Supplementary note: stepwise changes to a 70-residue binder of a pentapeptide repeat family protein

The target was a pentapeptide repeat family protein from Mycobacterium avium; the sequence used may be one domain of it.

Target sequence: MTAWVDREFERHDFTDEDLVGLSTERVVFTECNFSGANLAESRHRASAFRNCTFRRTSLWHSTFEQCTMLGSVFEQCRLRPVTFDEVDFTLAVLGGNDLRGGAADPALWTTASLAGARVDVDQAVAFALARGLRLDG

Starting binder sequence: MRKKPSREELEALLRELLASFGYPDPAKVAASFSPEEIRALAVLLDRFLRERGYEPLGVDGSAEFIESLR

Structure prediction before any mutation:
């Protein structure tokens, strides 16, 4: 089981790497390429992914806690399910992905680019609530 | 061959890119984003330029362009 703590990677090529179950804590990835990488079941705490590319990346059953996705782009990823808890999605692009079955804080629904994303009913409700709609009464 | 974008084309493309994130006013973004956020946007703008068939400015050039809108 791979675990990285207090590391920094800049412009590192992780394409097609097998990183199943990767654990990160306070790791900073800047402009790294995860295209084709397998990050299934990975767990990330207090890590940063700045302008990273996730194209055809497997992320199912992964969790991100207290992380940032500043400027990162997700295309054709496997994200069912993925958990985002206290994640900063400023300038993050997740549009076109299937997000059903995941969990996220309101920030996903208010700050990420989501055009064309597929969501389930509970997520549609979460989106509405994050945007200030009220459902009681 | 990739074409060099005019200033007007750059402004239109940045406006389109930022609208996708819900930022309708590029000048406000330029004034309020931190240096780290400006760099992140510059990286995205260069990628967007390439996707649209333009010669990218380079990250430094794109950041300078964004800051010029203040």
């Amino acid at each position: 089981m791979t675990a990285w703590v207090d590391r920094e990677f800049e412009r590192h090529d992780f394409t097609d790497e097998d990183l199943v179950g990767l654990s990160t804590e306070r790791v900073v990835f800047t402009e790294c390429n995860f295209s084709g990488a397998n990050l299934a079941e990975s767990r990330h705490r207090a890590s940063a992914f700045r302008n990273c590319t996730f194209r055809r990346t497997s992320l199912w059953h992964s969790t991100f806690e207290q992380c940032t996705m500043l400027g990162s782009v997700f295309e054709q990823c496997r994200l069912r399910p993925v958990t985002f808890d206290e994640v900063d999605f400023t300038l993050a692009v997740l549009g076109g992905n299937d997000l059903r079955g995941g969990a996220a804080d309101p920030a996903l629904w208010t700050t990420a680019s989501l055009a064309g994303a597929r969501v389930d009913v509970d997520q549609a409700v979460a989106f509405a609530l994050a945007r200030g709609l009220r459902l009681d009464g | 061959m990739r074409k060099k974008p005019s200033r007007e084309e750059l402004e239109a493309l940045l406006r389109e890119l930022l609208a996708s994130f819900g930022y309708p006013d590029p000048a406000k973004v330029a004034a309020s984003f931190s240096p780290e956020e400006i760099r992140a946007l510059a990286v995205l703008l260069d990628r967007f330029l390439r996707e649209r068939g333009y010669e990218p400015l380079g990250v430094d050039g794109s950041a300078e362009f964004i800051e010029s809108l203040r």

All structures below, and every statement about binding, came from computation; nothing was measured.

The first step was Phe33Trp, in a loop of the binder. Provided Phe33Trp was present, the binder's hold on the target was predicted to loosen, so the starting design remained the running best. Phe33 had packed against the target's Leu91, and Trp33 did the same. Elsewhere, the salt bridge between the binder's Arg39 and the target's Glu31 disappeared. The contacts at position 33 do not account for the result; the greater bulk of Trp may have suited this spot less well.

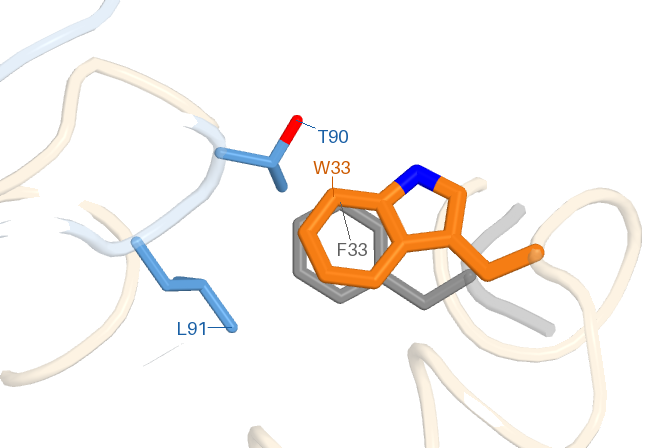
Close-up of Phe33Trp with target residues Thr90 and Leu91; the old side chain is gray, the new one orange and the target blue. Dashes in these pictures mark polar contacts in a single prediction; the text counts only contacts that most of the models share.

The second step joined Ser20Met, in the binder's first helix, + Glu36Gln, in its third. Binding after the pair was predicted to be better than that of the running best, and both changes were carried forward. Ser20 had offered only a backbone hydrogen bond to the target's Ser113, whereas Met20 packed its side chain against that residue. Glu36 had packed on Arg50 and Leu70 of the target and formed a salt bridge with Arg50; Gln36 kept the packing without the salt bridge. The larger nonpolar surface of Met20 may have helped, but the two contributions were not separated.

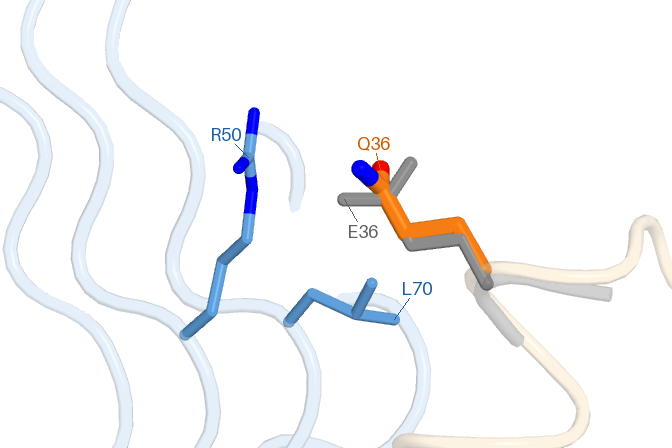
Close-up of Glu36Gln with target residues Arg50 and Leu70.

The third step was Ala40Arg + Val43Ala, both in helix 3. Introduced into the binder, the pair gave a predicted affinity that was severely compromised, and neither change was kept. Ala40 had packed on the target's Leu70 and made a backbone hydrogen bond to Asn51, which Val43 also packed against. In the variant, neither new side chain could be placed reliably. A long, charged Arg was probably a poor replacement for a small residue beside Leu70, although the share due to Val43Ala is unknown.

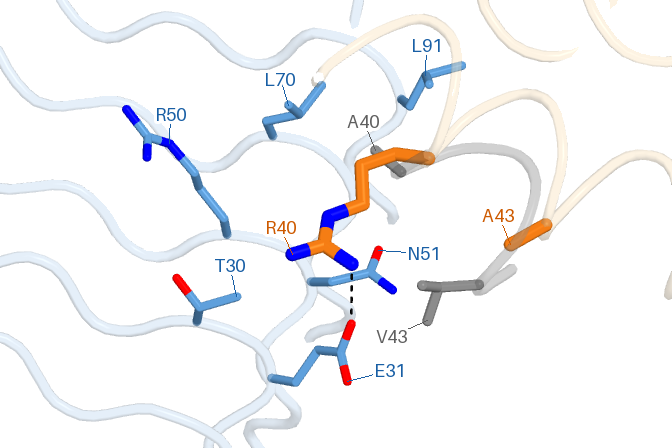
Close-up of Ala40Arg + Val43Ala with target residues Thr30, Glu31, Arg50, Asn51, Leu70 and Leu91.

The fourth step was Arg39Gln + Ala40Leu, at neighboring positions in helix 3. If tested, this pair would be expected to come out far behind the running best, which stayed unchanged. Arg39 had paired with the target's Glu31 while lying near the like-charged Arg11; Ala40 had its contacts with Asn51 and Leu70. The model gave no dependable position for either replacement. Leu is nonpolar, as Ala is, so added size is a plausible problem at position 40, but the loss of charge at position 39 could also have contributed.

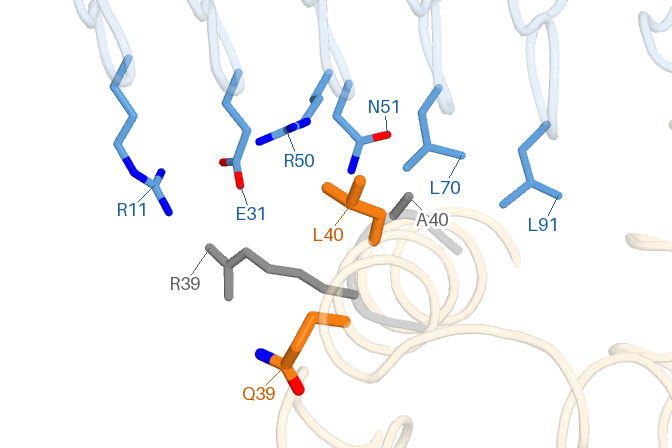
Close-up of Arg39Gln + Ala40Leu with target residues Arg11, Glu31, Arg50, Asn51, Leu70 and Leu91.

The fifth step was Arg39Asn + Val43Ser, again in helix 3. Provided both changes were present, the binder's hold was predicted to loosen greatly, and the running best was retained. Asn39 made only slight contact with the target's Asn51, in place of the salt bridge from Arg39 to Glu31. Ser43 still packed on Asn51, as Val43 had, and the binder's Leu44 gained packing on Leu91. Asn is shorter than Arg and uncharged, which may explain part of the loss; the effect of Val43Ser could not be isolated.

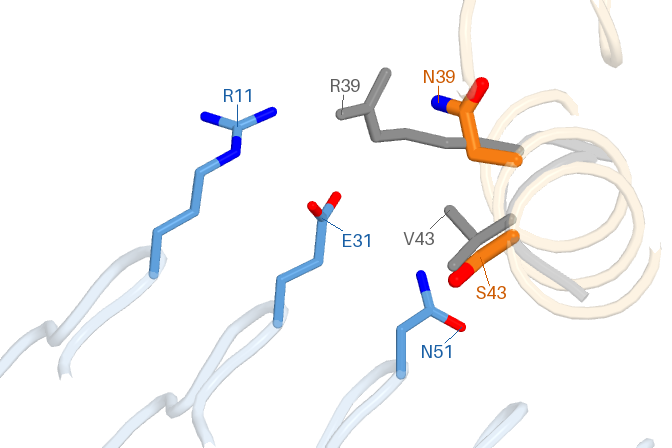
Close-up of Arg39Asn + Val43Ser with target residues Arg11, Glu31 and Asn51.

The sixth step was Met20Ser, in helix 1, + Arg47Phe, in helix 3. Binding after this pair was predicted to be much worse than that of the running best, so Met20 and Arg47 stayed. Ser20 exchanged packing on the target's Ser113 for a hydrogen bond to it. Arg47 had packed on Val73 and formed a salt bridge with Glu75, but Phe47 held no lasting contact with the target. Leu44 gained packing on Leu91. Phe cannot replace the positive charge of Arg, a likely part of the cost, though the step does not divide the blame.

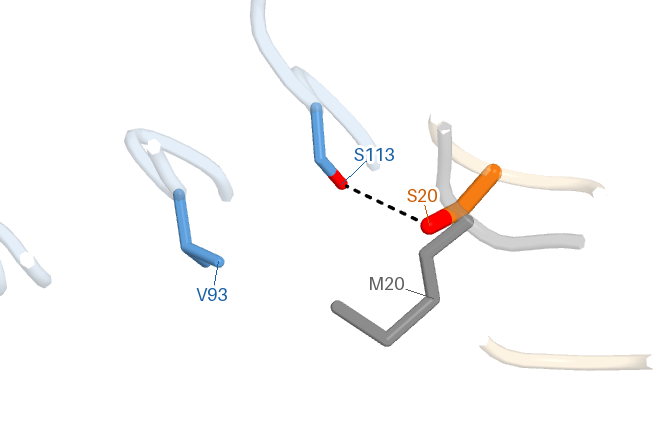
Close-up of Met20Ser with target residues Val93 and Ser113.

The seventh step was Met20Tyr, in helix 1. Introduced into the binder, it gave a predicted affinity that was compromised, and Met20 was retained. Tyr20 still packed on the target's Ser113, and Leu44 gained contact with Leu91. Against this, the binder's Phe21 lost its packing on Ala92, and Arg47 lost its packing on Val73. The bulkier aromatic side chain may have been harder to accommodate alongside its neighbors.

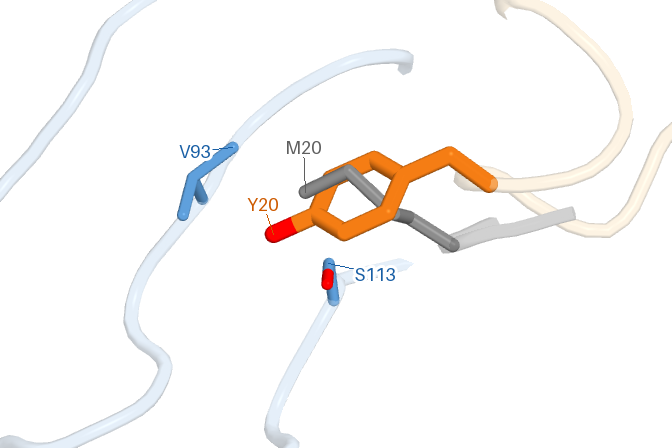
Close-up of Met20Tyr with target residues Val93 and Ser113.

The eighth step was Arg47Val, in helix 3. If tested, it would be expected to come out far behind the running best, and it was not adopted. Arg47 had packed on the target's Val73 and paired with Glu75, while Val47 had no reliably modeled position. Val is shorter than Arg and carries no charge, so it could not form that salt bridge; this probably contributed to the loss.

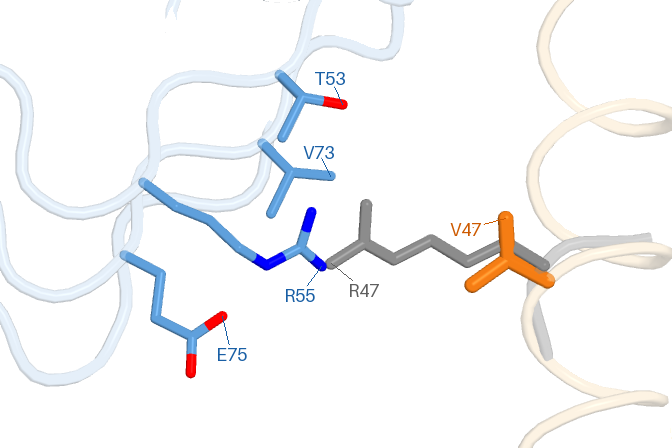
Close-up of Arg47Val with target residues Thr53, Arg55, Val73 and Glu75.

The ninth step was Phe21Trp, in helix 1. Provided Phe21Trp was present, the binder's hold on the target was predicted to tighten, and Trp21 joined the running best. Phe21 had packed on Leu91, Ala92, Val93 and Ser113 of the target. Trp21 packed on Leu91, Val93, Ala112 and Ser113, and its side chain formed a hydrogen bond to the backbone of Ala92. Arg47 lost its packing on Val73. The likely advantage is that Trp keeps an aromatic surface while adding a hydrogen-bonding ability that Phe lacks.

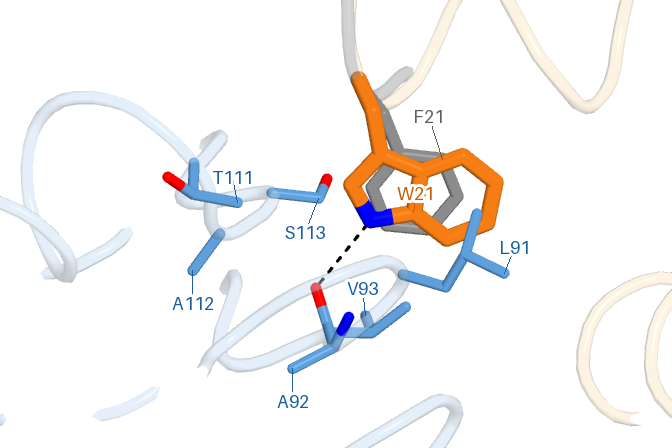
Close-up of Phe21Trp with target residues Leu91, Ala92, Val93, Thr111, Ala112 and Ser113.

The tenth step was Met20Arg, in helix 1. Binding after the change was predicted to be about on par with that of the running best, so Met20 was kept. In the updated design, Met20 packed on the target's Val93 and Ser113 and made a backbone hydrogen bond to Ser113. Arg20 retained only the backbone bond, while the side chain of Arg47 gained a hydrogen bond to the backbone of Asn51. That new bond may have offset the lost packing.

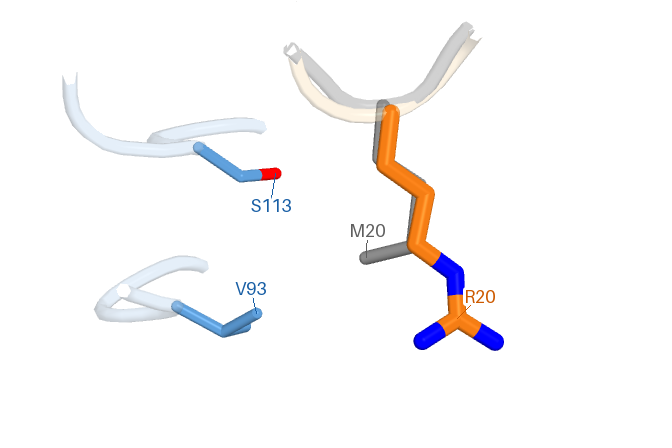
Close-up of Met20Arg with target residues Val93 and Ser113.

The eleventh step was Phe33Asn, in the loop, + Leu44Ile, in helix 3. Introduced together, they gave a predicted affinity that was severely compromised, and both were dropped. Phe33 and Leu44 had each packed on the target's Leu91; neither replacement settled into a trustworthy position. Polar Asn is a poor match for nonpolar Leu91, which may account for some of the loss. Ile is nonpolar like Leu, and its share remains unclear.

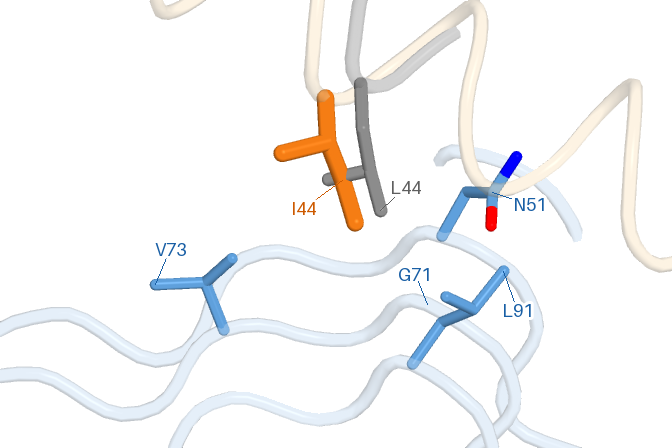
Close-up of Leu44Ile with target residues Asn51, Gly71, Val73 and Leu91.

The twelfth step was Gln36Arg, in helix 3. If tested, it would be expected to come out roughly level with the running best, and Gln36 was kept. Gln36 had packed on the target's Arg50 and Leu70 and formed a hydrogen bond to Arg50. Arg36 preserved the packing but placed a second positive charge near Arg50. The retained packing may have compensated for that unfavorable pairing.

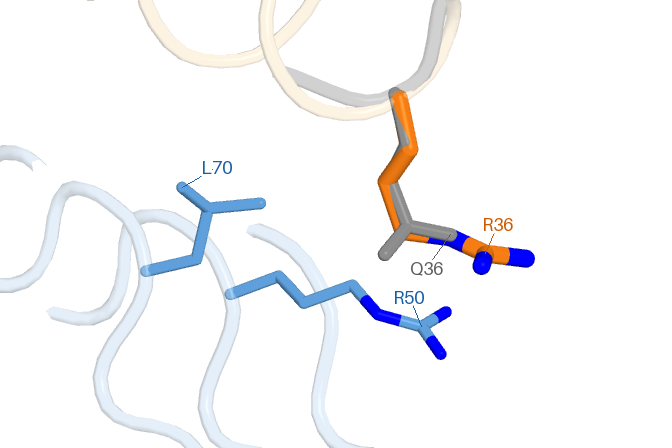
Close-up of Gln36Arg with target residues Arg50 and Leu70.

The thirteenth step was Ala40Tyr, in helix 3. Provided Ala40Tyr was present, the binder's hold was predicted to loosen greatly, and Ala40 remained. The original residue had packed on the target's Leu70 and made a backbone hydrogen bond to Asn51; Tyr40 could not be positioned with confidence. With no other change involved, this loss belongs to position 40 alone, and the much larger side chain is its likeliest cause.

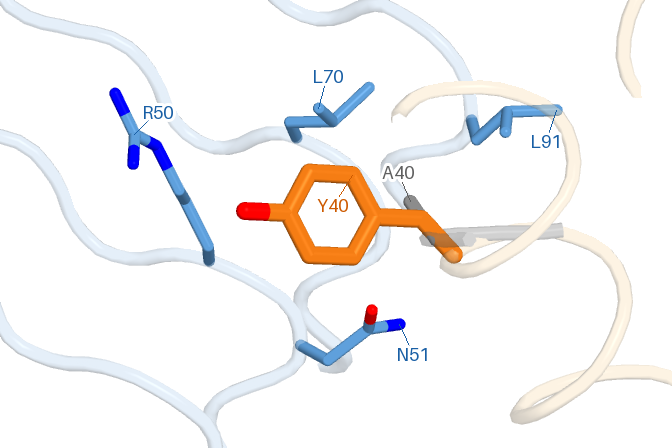
Close-up of Ala40Tyr with target residues Arg50, Asn51, Leu70 and Leu91.

The fourteenth step was Arg47Pro, in helix 3. Binding after the change was predicted to be much worse than that of the running best, and Arg47 stayed. By this stage Arg47 made only marginal contact with the target's Thr53 and Val73, so lost contacts explain little. Pro47 was not modeled in a dependable position. Proline tends to disrupt helices, which offers a more plausible reason.

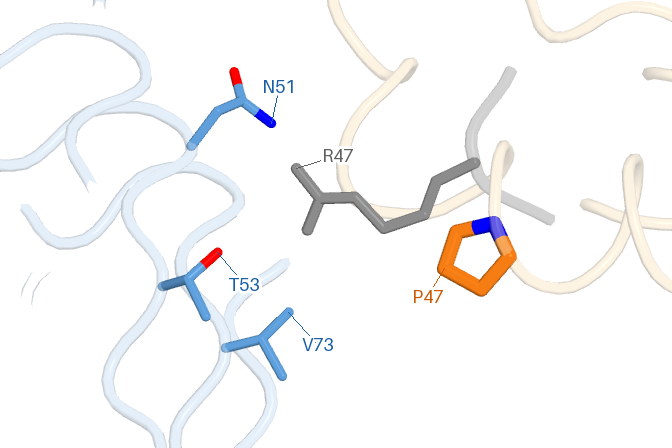
Close-up of Arg47Pro, with the variant laid onto the earlier design's pose, and target residues Asn51, Thr53 and Val73.

The fifteenth step was Phe33Ser, in the loop. Introduced into the binder, it gave a predicted affinity that was compromised, and Phe33 was retained. Phe33 had packed on the target's Leu91, whereas Ser33 kept no stable contact with the target. A small polar side chain probably could not replace the nonpolar surface of Phe.

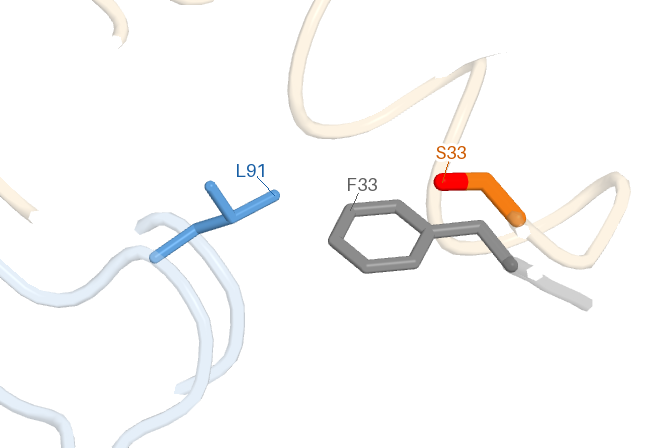
Close-up of Phe33Ser with target residue Leu91.

The sixteenth step was Glu37Asp + Leu44Met, both in helix 3. If tested, the pair would be expected to come out behind the running best, and neither change was adopted. Glu37 had packed on the target's Leu70, but Asp37 only grazed Leu70, Thr90 and Leu91. Met44 packed on Gly71 rather than on Leu91, where Leu44 had been. Arg47 gained a hydrogen bond to the backbone of Asn51. The shorter Asp side chain may have weakened the contact with Leu70, but the two effects were not resolved.

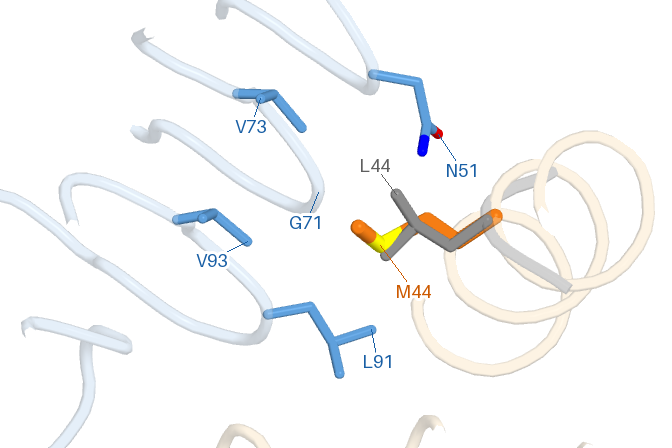
Close-up of Leu44Met with target residues Asn51, Gly71, Val73, Leu91 and Val93.

The seventeenth step was Met20Glu + Trp21Phe, side by side in helix 1. Provided both were present, the binder's hold was predicted to loosen greatly, so Met20 and Trp21 remained. Glu20 had little contact with the target's Ser113 and none with Val93. Phe21 returned to packing on Leu91, Ala92, Val93 and Ser113, without Trp21's hydrogen bond to Ala92. Arg47 regained its packing on Val73 and its salt bridge with Glu75, yet the prediction was still poor. A charged Glu is a doubtful partner for nonpolar Val93, though the pair cannot show which change cost more.

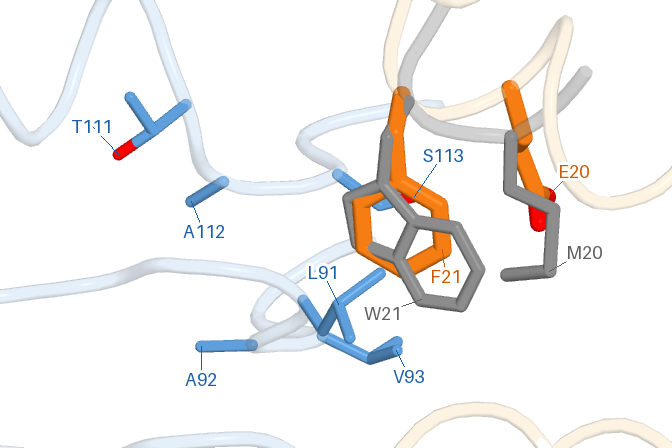
Close-up of Met20Glu + Trp21Phe with target residues Leu91, Ala92, Val93, Thr111, Ala112 and Ser113.

The overall best design was therefore the one reached at the ninth step, carrying Ser20Met + Phe21Trp + Glu36Gln. Its binding was predicted to be far better than that of the starting design.

Final binder sequence: MRKKPSREELEALLRELLAMWGYPDPAKVAASFSPQEIRALAVLLDRFLRERGYEPLGVDGSAEFIESLR

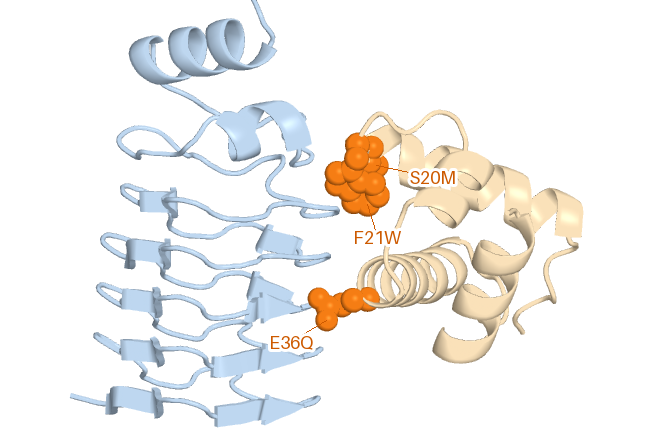
The whole final complex, with the target in pale blue, the binder in pale orange and the side chains that differ from the start as orange spheres.

Taken together, the predictions favor a binder that covers the target's nonpolar patch around Leu91 and Val93 and fits closely against Asn51 and Leu70. Position 21 is the clearest case for a large aromatic side chain, with Trp preferred to Phe. Position 33 favors Phe: Trp and Ser each fared worse alone, and Asn did so alongside another change. At position 20, Met and Arg were nearly equivalent and Tyr was worse; Ser and Glu appeared only in poor pairs, so their own effects are unsettled.

In helix 3, position 40 should stay small. Tyr alone was strongly unfavorable there, and the pairs containing Arg or Leu agreed. Position 36 tolerated either Gln or Arg while packing on Arg50 and Leu70; the benefit of Gln over Glu was never tested by itself. Arg47 is best kept, since Val and Pro were each highly unfavorable alone, even though its modeled contacts were slight in the best design. Arg39, Glu37, Val43 and Leu44 are also sensible to retain, but more tentatively, because they were altered only in pairs. Leu41, which packs on Leu91, was never varied. The main things to avoid are bulk at position 40, a small polar residue at position 33, and proline within helix 3.